# Substitutions in a nanobody against a Streptomyces I36 protein

An arginine stands out from a largely hydrophobic patch of strands and loops on the target, a Streptomyces protein of peptidase inhibitor family I36. All structures and outcomes here come from computation, not experiment, so any statement about binding is a prediction.

Target sequence: MRRAVHIKAAATALAGAAAFCLLKPAPAVASTAYGCDWPKVCFYLTGDDWSRRAPTAGYEDITRHFQELGPRSKGADWVFNSRNDDRALIRYTFGGRTGEVCLGPNKSLSLGAHTTVTHIKIEDSRAC

Starting nanobody: QVQLVESGGGLVQAGGSLRLSCAASGRTDGILFMGWFRQAPGKEREFVAVVELSTGDTDYAHSVKGRFTISRDNAKNTVYLQMNSLKPEDTAVYYCAVLVPTRYSEPRTYWGQGTQVTVSS

Co-folded model of the target and the binder:
């Protein structure tokens, strides 16, 4: 039965699980939110990739210059910054004109179908 | 929260001209780009022309360069598309679009309702 609601062993197991949780603090991890491992800025080519938490590319180097996005990231529908202390500048095109948006730590970005992300620069600063 | 009102579409013979207008209203502060896209039946919406409001710089799809001119009226938050030497392949619904960055969110594109342009042979 999918709702096995009152088993005596379940009550004992719940007490044991609670004691185990109290004795072990959760690790402090820069998490795997949206399938993106710290310290990456992750790109998702499609909304399906985003929904499946399956980034198609990731970048983690702090650089002086913008990096051109490769074929698994250029034109991505979603971008997520898993870093905690570093911002990502994202260049995009809109009808051939170039814009720039700052993607702060632990923020996501979606620009829409007629805006194409083209470049990234990760910087050692958290503030946009 | 930008509303776009397009006008100026219609039926025209090949070789003719039309001028489209798009007036932006609402929260128009900080519009970064204003432009035109078009969609023919059974096709994807495609870029036509754009102007960057801070610089006045323009760009055009290759298929319309030399025939179409985008311009703006800074005081009215209005852009125009002058379409000369029209061809039957220019037949489409023409959409005005604006891209607006905000302090609290990613840049957002707003679309007009579209205006039909039909070019007869």
């Amino acid at each position: 039965m999918r709702r096995a609601v009152h088993i005596k062993a379940a009550a004992t197991a719940l007490a044991g699980a609670a004691a185990f949780c109290l004795l072990k603090p959760a690790p402090a991890v820069a998490s795997t939110a949206y399938g993106c491992d710290w310290p990456k800025v992750c790109f998702y080519l499609t909304g399906d990739d985003w929904s499946r938490r399956a980034p198609t590319a990731g970048y983690e180097d702090i650089t002086r210059h913008f990096q051109e996005l490769g074929p698994r990231s250029k034109g991505a529908d979603w971008v997520f910054n898993s870093r905690n202390d570093d911002r990502a500048l994202i260049r995009y095109t809109f009808g051939g004109r170039t814009g720039e948006v700052c993607l702060g730590p632990n923020k996501s970005l979606s620009l829409g179908a007629h805006t194409t992300v083209t470049h990234i620069k990760i910087e050692d600063s958290r503030a946009c | 929260q930008v509303q776009l009102v397009e006008s100026g579409g219609g039926l025209v013979q090949a070789g003719g001209s039309l001028r489209l207008s798009c007036a932006a209203s609402g929260r128009t502060d900080g519009i970064l780009f204003m432009g035109w896209f078009r969609q023919a039946p059974g096709k994807e919406r495609e870029f036509v022309a754009v102007v960057e409001l801070s610089t006045g710089d323009t760009d055009y799809a290759h298929s319309v360069k030399g025939r179409f001119t985008i311009s703006r009226d800074n005081a009215k938050n209005t852009v125009y598309l002058q379409m000369n030497s029209l061809k039957p392949e220019d037949t489409a619904v023409y959409y005005c679009a604006v891209l607006v960055p905000t302090r609290y969110s990613e840049p957002r594109t707003y679309w007009g309702q579209g205006t039909q342009v039909t070019v007869s042979s």

Numbering is sequential along each chain, with no antibody scheme. The target's Arg97 initially forms salt bridges with the binder's Glu52 and Asp57. Nearby, the target's Phe94 meets the binder's Phe33, Phe37, Val50, Leu99 and Thr109. Each candidate modifies the best design so far.

## L99I

L99I scores below the starting design. In CDR3, Leu99 rests against the target's Tyr92 and Phe94. With the branch moved closer to the backbone, no reliable pose emerges, so the cause stays uncertain.

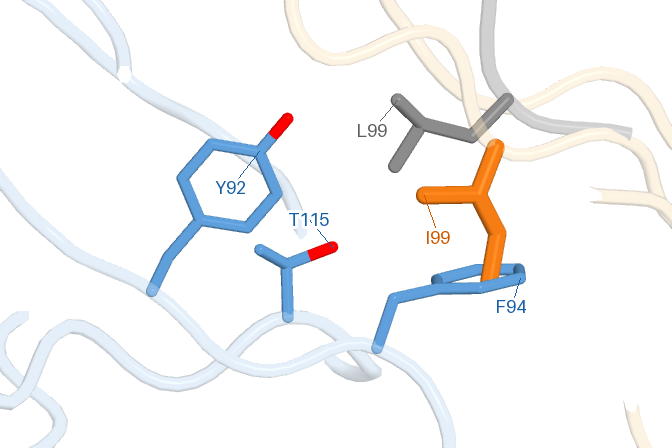
L99I overlaid on the earlier pose near the target's Tyr92 and Phe94, with the old side chain gray, the new orange and target residues blue. Each close-up shows one of several predicted models, with close polar atoms joined by dashes; some don't hold up in repeat predictions, and the text doesn't count them.

## V50I

With V50I, the design scores below the start. CDR2's Val50 lies against the target's Phe94, Gly95 and Arg97. The variant cannot be placed confidently, perhaps because an extra carbon crowds this spot.

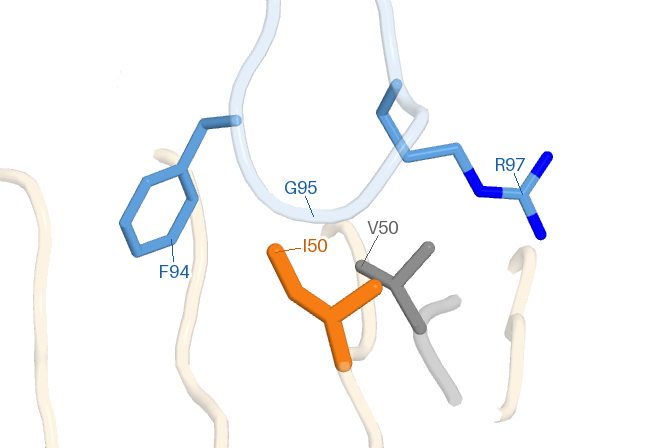
V50I beside the target's Phe94, Gly95 and Arg97.

## T55H and T109S

This pair scores below the start. Thr55 in CDR2 only grazes the target's Arg97, while Thr109 in CDR3 contacts the target's Phe94. Histidine adds bulk and serine drops a methyl group, but the resulting pose is too uncertain to implicate either.

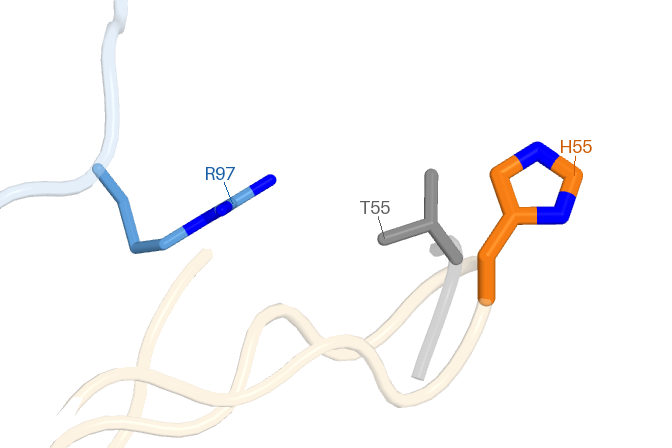
T55H overlaid on the earlier pose near the target's Arg97.

## F33L and T58E

Together, F33L and T58E score below the start, with no dependable pose. CDR1's Phe33 covers the target's Phe94 and Arg97, whereas CDR2's Thr58 has no lasting contact. Losing the ring may matter, though the added charge is not tested separately.

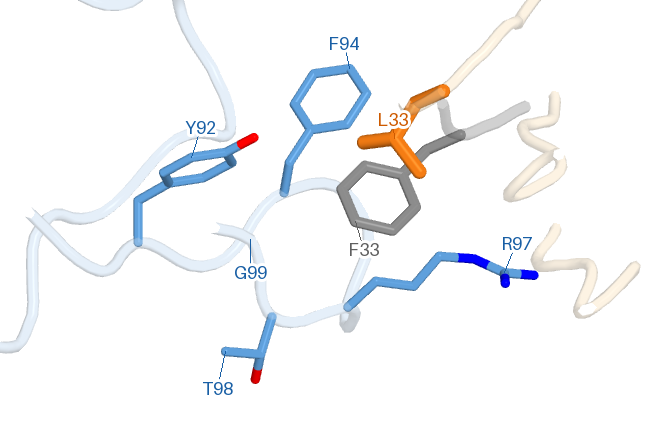
F33L among the target's Tyr92, Phe94 and Arg97.

## F33S and P107Y

The candidate scores below the start. Serine removes the binder's ring at position 33, and tyrosine replaces CDR3's Pro107, which nestles against the target's Tyr92, Val101 and Leu111. Either change could account for the lack of a confident placement.

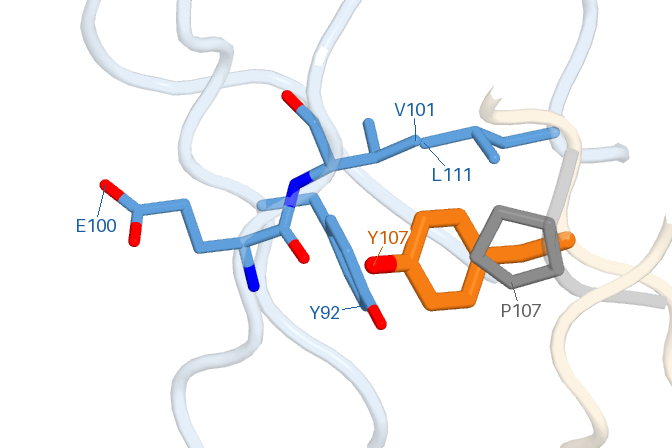
P107Y overlaid on the earlier pose by the target's Tyr92, Val101 and Leu111.

## T55F

On its own, T55F scores below the start. A large ring replaces a threonine that hardly reaches the target's Arg97, and the pose becomes unreliable. So slight a contact does not explain the result.

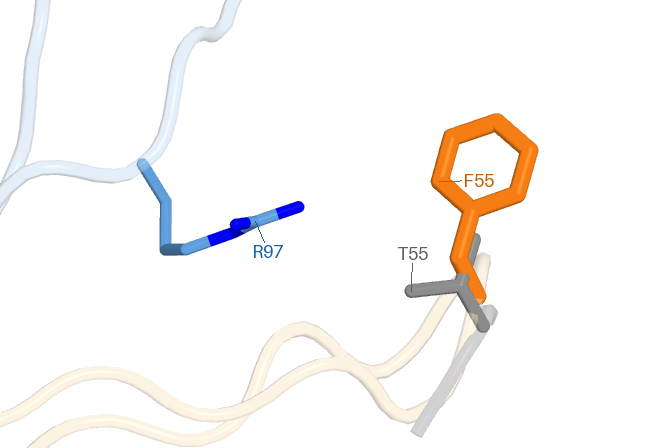
T55F overlaid on the earlier pose near the target's Arg97.

## D57E and P107G

These substitutions score below the start and leave the pose unresolved. Glutamate lengthens the CDR2 acid paired with the target's Arg97. Glycine removes the binder's proline from the hydrophobic patch and probably loosens CDR3.

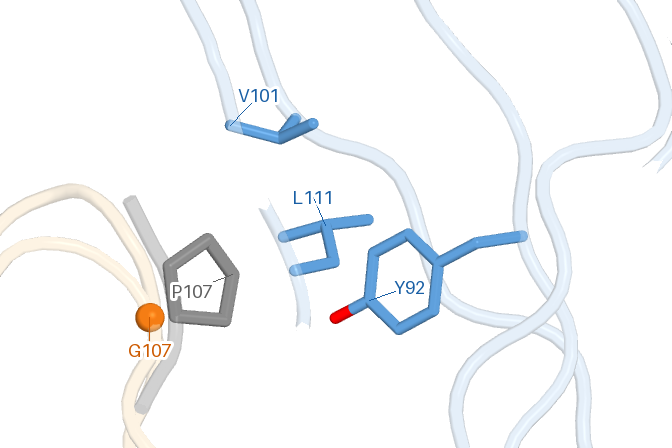
P107G overlaid on the earlier pose by the target's Tyr92, Val101 and Leu111.

## E52D and P107L

This candidate scores far above the start and becomes the best design so far. The binder's Leu107 keeps proline's hydrophobic partners and adds backbone hydrogen bonds with the target's Ser110 and Gly112. Unlike proline, leucine has a backbone NH to donate, which may help CDR3 pair with the target's strand.

Elsewhere, the binder's Ser105 bonds to the target's Ser110 backbone, Phe33 reaches the target's Tyr92 and Asp59 meets the target's Arg97. The binder's Glu106 leaves the target's Leu109, and the shorter Asp52 loses its salt bridge. Both substitutions carry forward, their individual effects unknown.

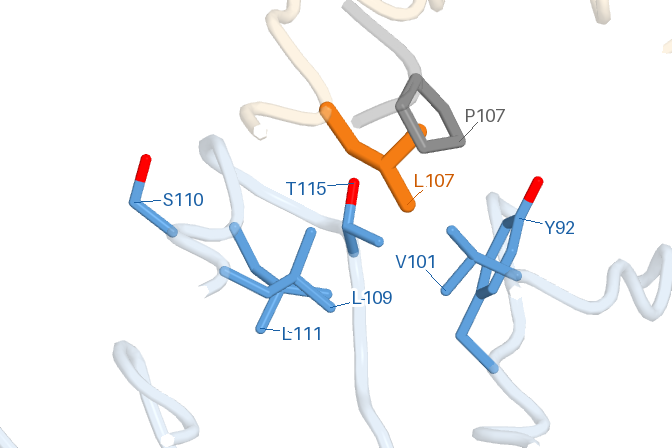
P107L among the target's Tyr92, Val101, Ser110 and Leu111.

## D59L

D59L scores far below the best design so far. In CDR2, leucine touches the target's Gly96 and Arg97 just as aspartate does, so the contacts offer no explanation. Removing negative charge near the arginine is one possible cause.

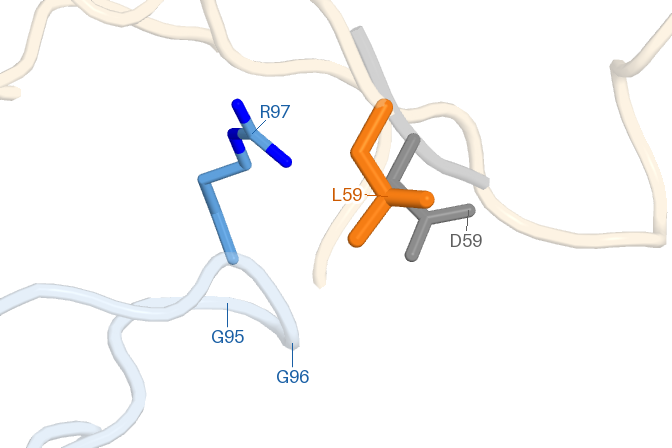
D59L beside the target's Gly96 and Arg97.

## S105T and L107F

The pair scores below the best design so far. In CDR3, Thr105 adds a hydrogen bond to the target's Ser108 backbone, and Phe107 extends to the target's Leu109, with the backbone pairing intact. The binder's Asp59 loses the target's Arg97. The ring may fit less comfortably despite its wider reach.

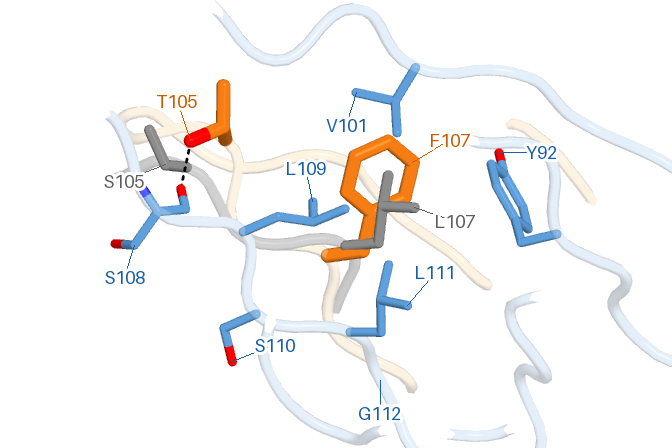
L107F and S105T near the target's Tyr92, Ser108, Leu109 and Leu111.

## L99P and P101L

Moving the proline within CDR3 scores above the best design so far, and both substitutions are kept. The binder's Pro99 retains the target's Phe94 but gives up Tyr92. Its Leu101 reaches the target's Val101, where proline had no stable contact.

The binder's Phe33 and Leu107 gain the target's Thr98 and Thr115, respectively, while its Asp59 and Thr109 lose Arg97 and Phe94. New hydrophobic contact, a reshaped loop or both may be responsible.

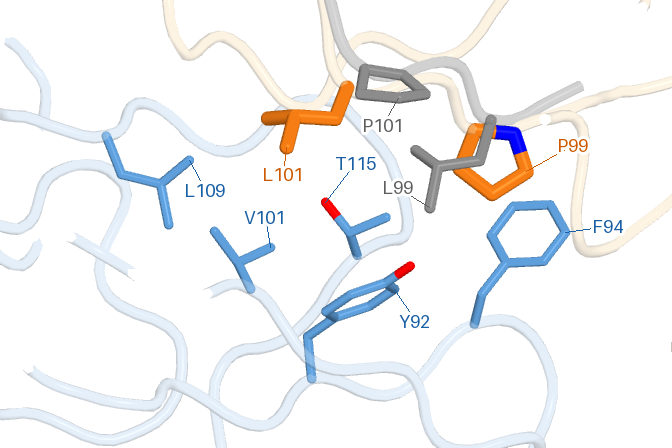
L99P and P101L near the target's Tyr92, Phe94 and Val101.

## P99L and T109V

This candidate scores level with the best design so far and is not adopted. The binder's restored Leu99 contacts the target's Tyr92, Phe94 and Thr115. Its Val109, lacking a hydroxyl, trades a hydrogen bond to the target's Ala113 backbone for contact with Phe94. Gains and losses may cancel.

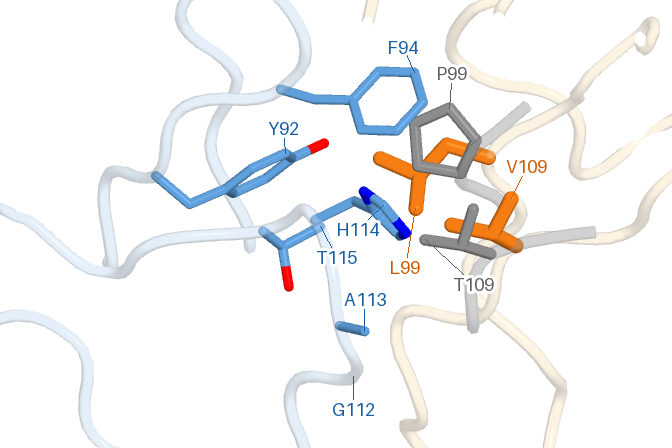
P99L and T109V near the target's Tyr92, Phe94, Ala113 and Thr115.

## D57I and S105T

The score is about unchanged, and neither substitution is kept. The binder's Ile57 still lies against the target's Arg97 but cannot form a salt bridge. Its Thr105 keeps the backbone pairing and touches the target's Ser108 and Leu109. Either the bridge is dispensable or threonine offsets its loss.

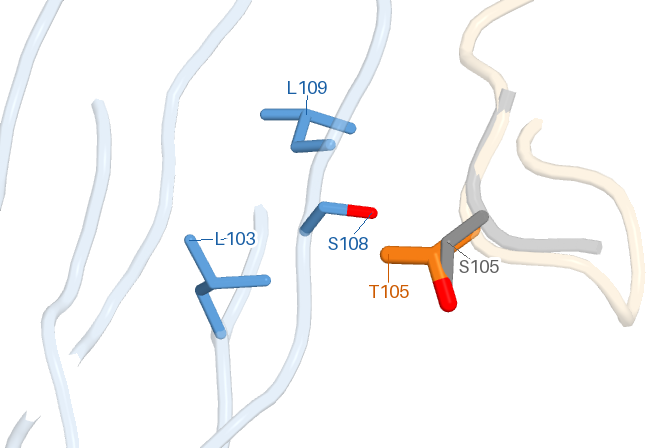
S105T beside the target's Leu103, Ser108 and Leu109.

## V50P and P99L

Combined, these score below the best design so far. The binder's Pro50 holds the target's Arg97 but loses Phe94 and Gly95. Its Leu99 makes the same contacts as in the neutral pairing with T109V, which casts suspicion on Pro50 without isolating it.

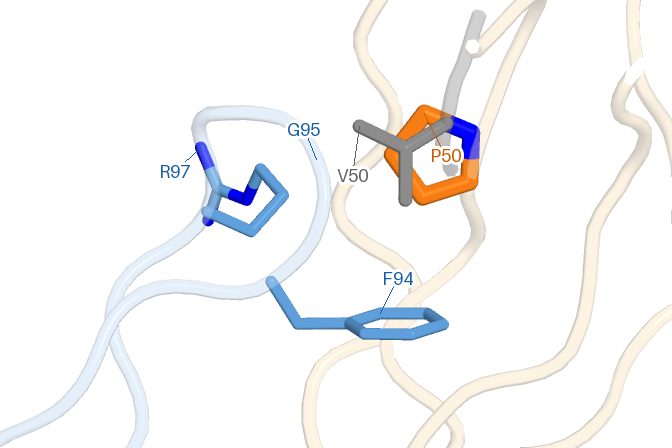
V50P beside the target's Phe94, Gly95 and Arg97.

## Y104S

Y104S scores on a par with the best design so far and is set aside. Neither side chain at this CDR3 position engages the target consistently, so the ring appears to contribute little.

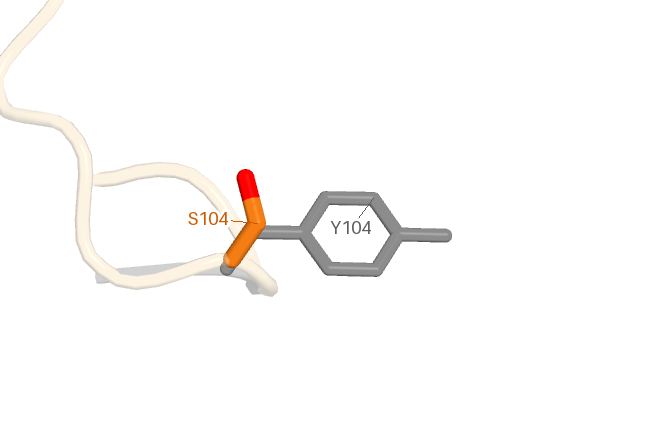
Y104S, with no target residue close enough to draw.

## S105N

S105N scores above the best design so far and carries forward. The binder's Asn105 preserves the backbone bond with the target's Ser110 and adds a hydrogen bond to the target's Ser108 backbone. Threonine made that bond too in a lower-scoring pair, so the amide's particular geometry may also count.

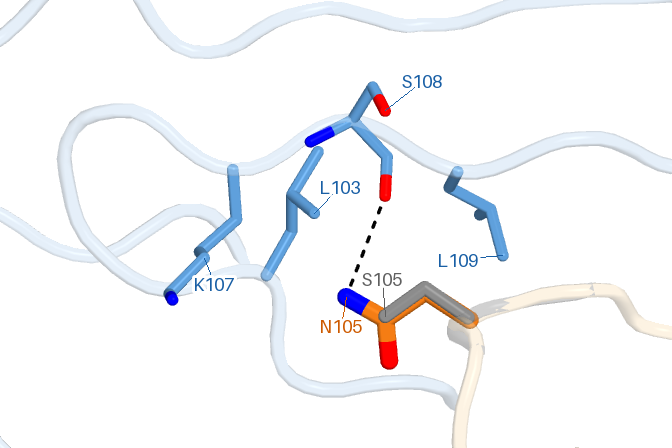
S105N near the target's Lys107, Ser108 and Leu109.

## P99I and L101Q

These substitutions score far below the best design so far. The binder's Ile99 and Gln101 still touch the target's Phe94 and Val101, respectively, but its Asn105 switches from the target's Ser108 backbone to that of Cys102. A polar amide may suit the valine poorly, and isoleucine at 99 has already scored lower alone.

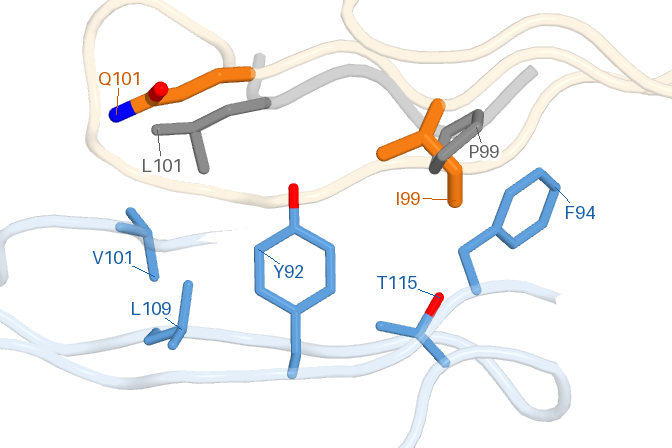
P99I and L101Q near the target's Tyr92, Phe94 and Val101.

## P99L and L107A

The candidate scores far below the best design so far. The binder's Ala107 keeps the backbone bonds and contact with the target's Leu111, but loses Tyr92 and Thr115. The binder's Leu99 touches both, as it did in the neutral pairing with T109V, so the smaller side chain at 107 is the likelier cause.

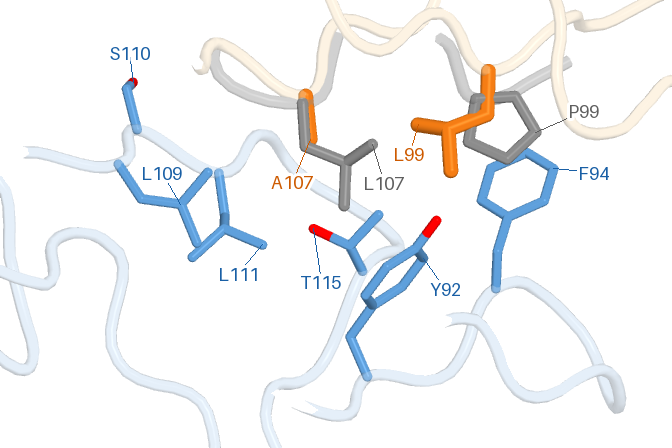
L107A and P99L near the target's Tyr92, Phe94, Leu111 and Thr115.

## The final design

The best design overall carries E52D, L99P, P101L, S105N and P107L. It scores far above the start, with a confidently predicted interface.

Final sequence: QVQLVESGGGLVQAGGSLRLSCAASGRTDGILFMGWFRQAPGKEREFVAVVDLSTGDTDYAHSVKGRFTISRDNAKNTVYLQMNSLKPEDTAVYYCAVPVLTRYNELRTYWGQGTQVTVSS

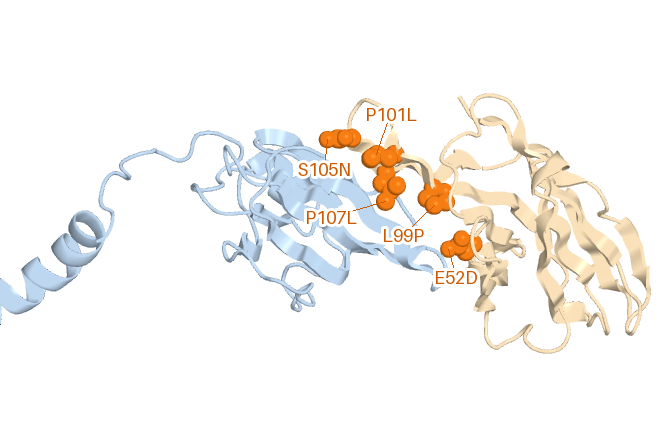
The final complex, with the target pale blue, the binder pale orange and substituted side chains as orange spheres.

## What this target wants

The predictions favor a CDR3 that pairs with the target's backbone around Ser110 and Gly112 while covering the neighboring hydrophobic surface. Leucine at binder position 107 does both, contacting the target's Tyr92, Leu111 and Thr115. Asparagine is preferred over serine at binder position 105, the only improvement shown in isolation. Pro99 and Leu101 are favored as a pair, facing the target's Phe94 and Val101.

Around the target's Phe94 and Arg97, the models favor keeping the binder's aromatic Phe33, compact Val50 and acidic Asp59. The binder's Asp57 supplies a salt bridge that may not be essential. Its framework residues Phe37, Phe47 and Trp111 contact the target's Phe94, Gly95 and His114, respectively, but are never varied.

In the binder, the predictions argue against isoleucine at 50 or 99, phenylalanine at 55 and leucine at 59. Paired substitutions suggest, less firmly, avoiding tiny or aromatic side chains at 107, proline at 50, glutamine at 101 and removal of the ring at 33.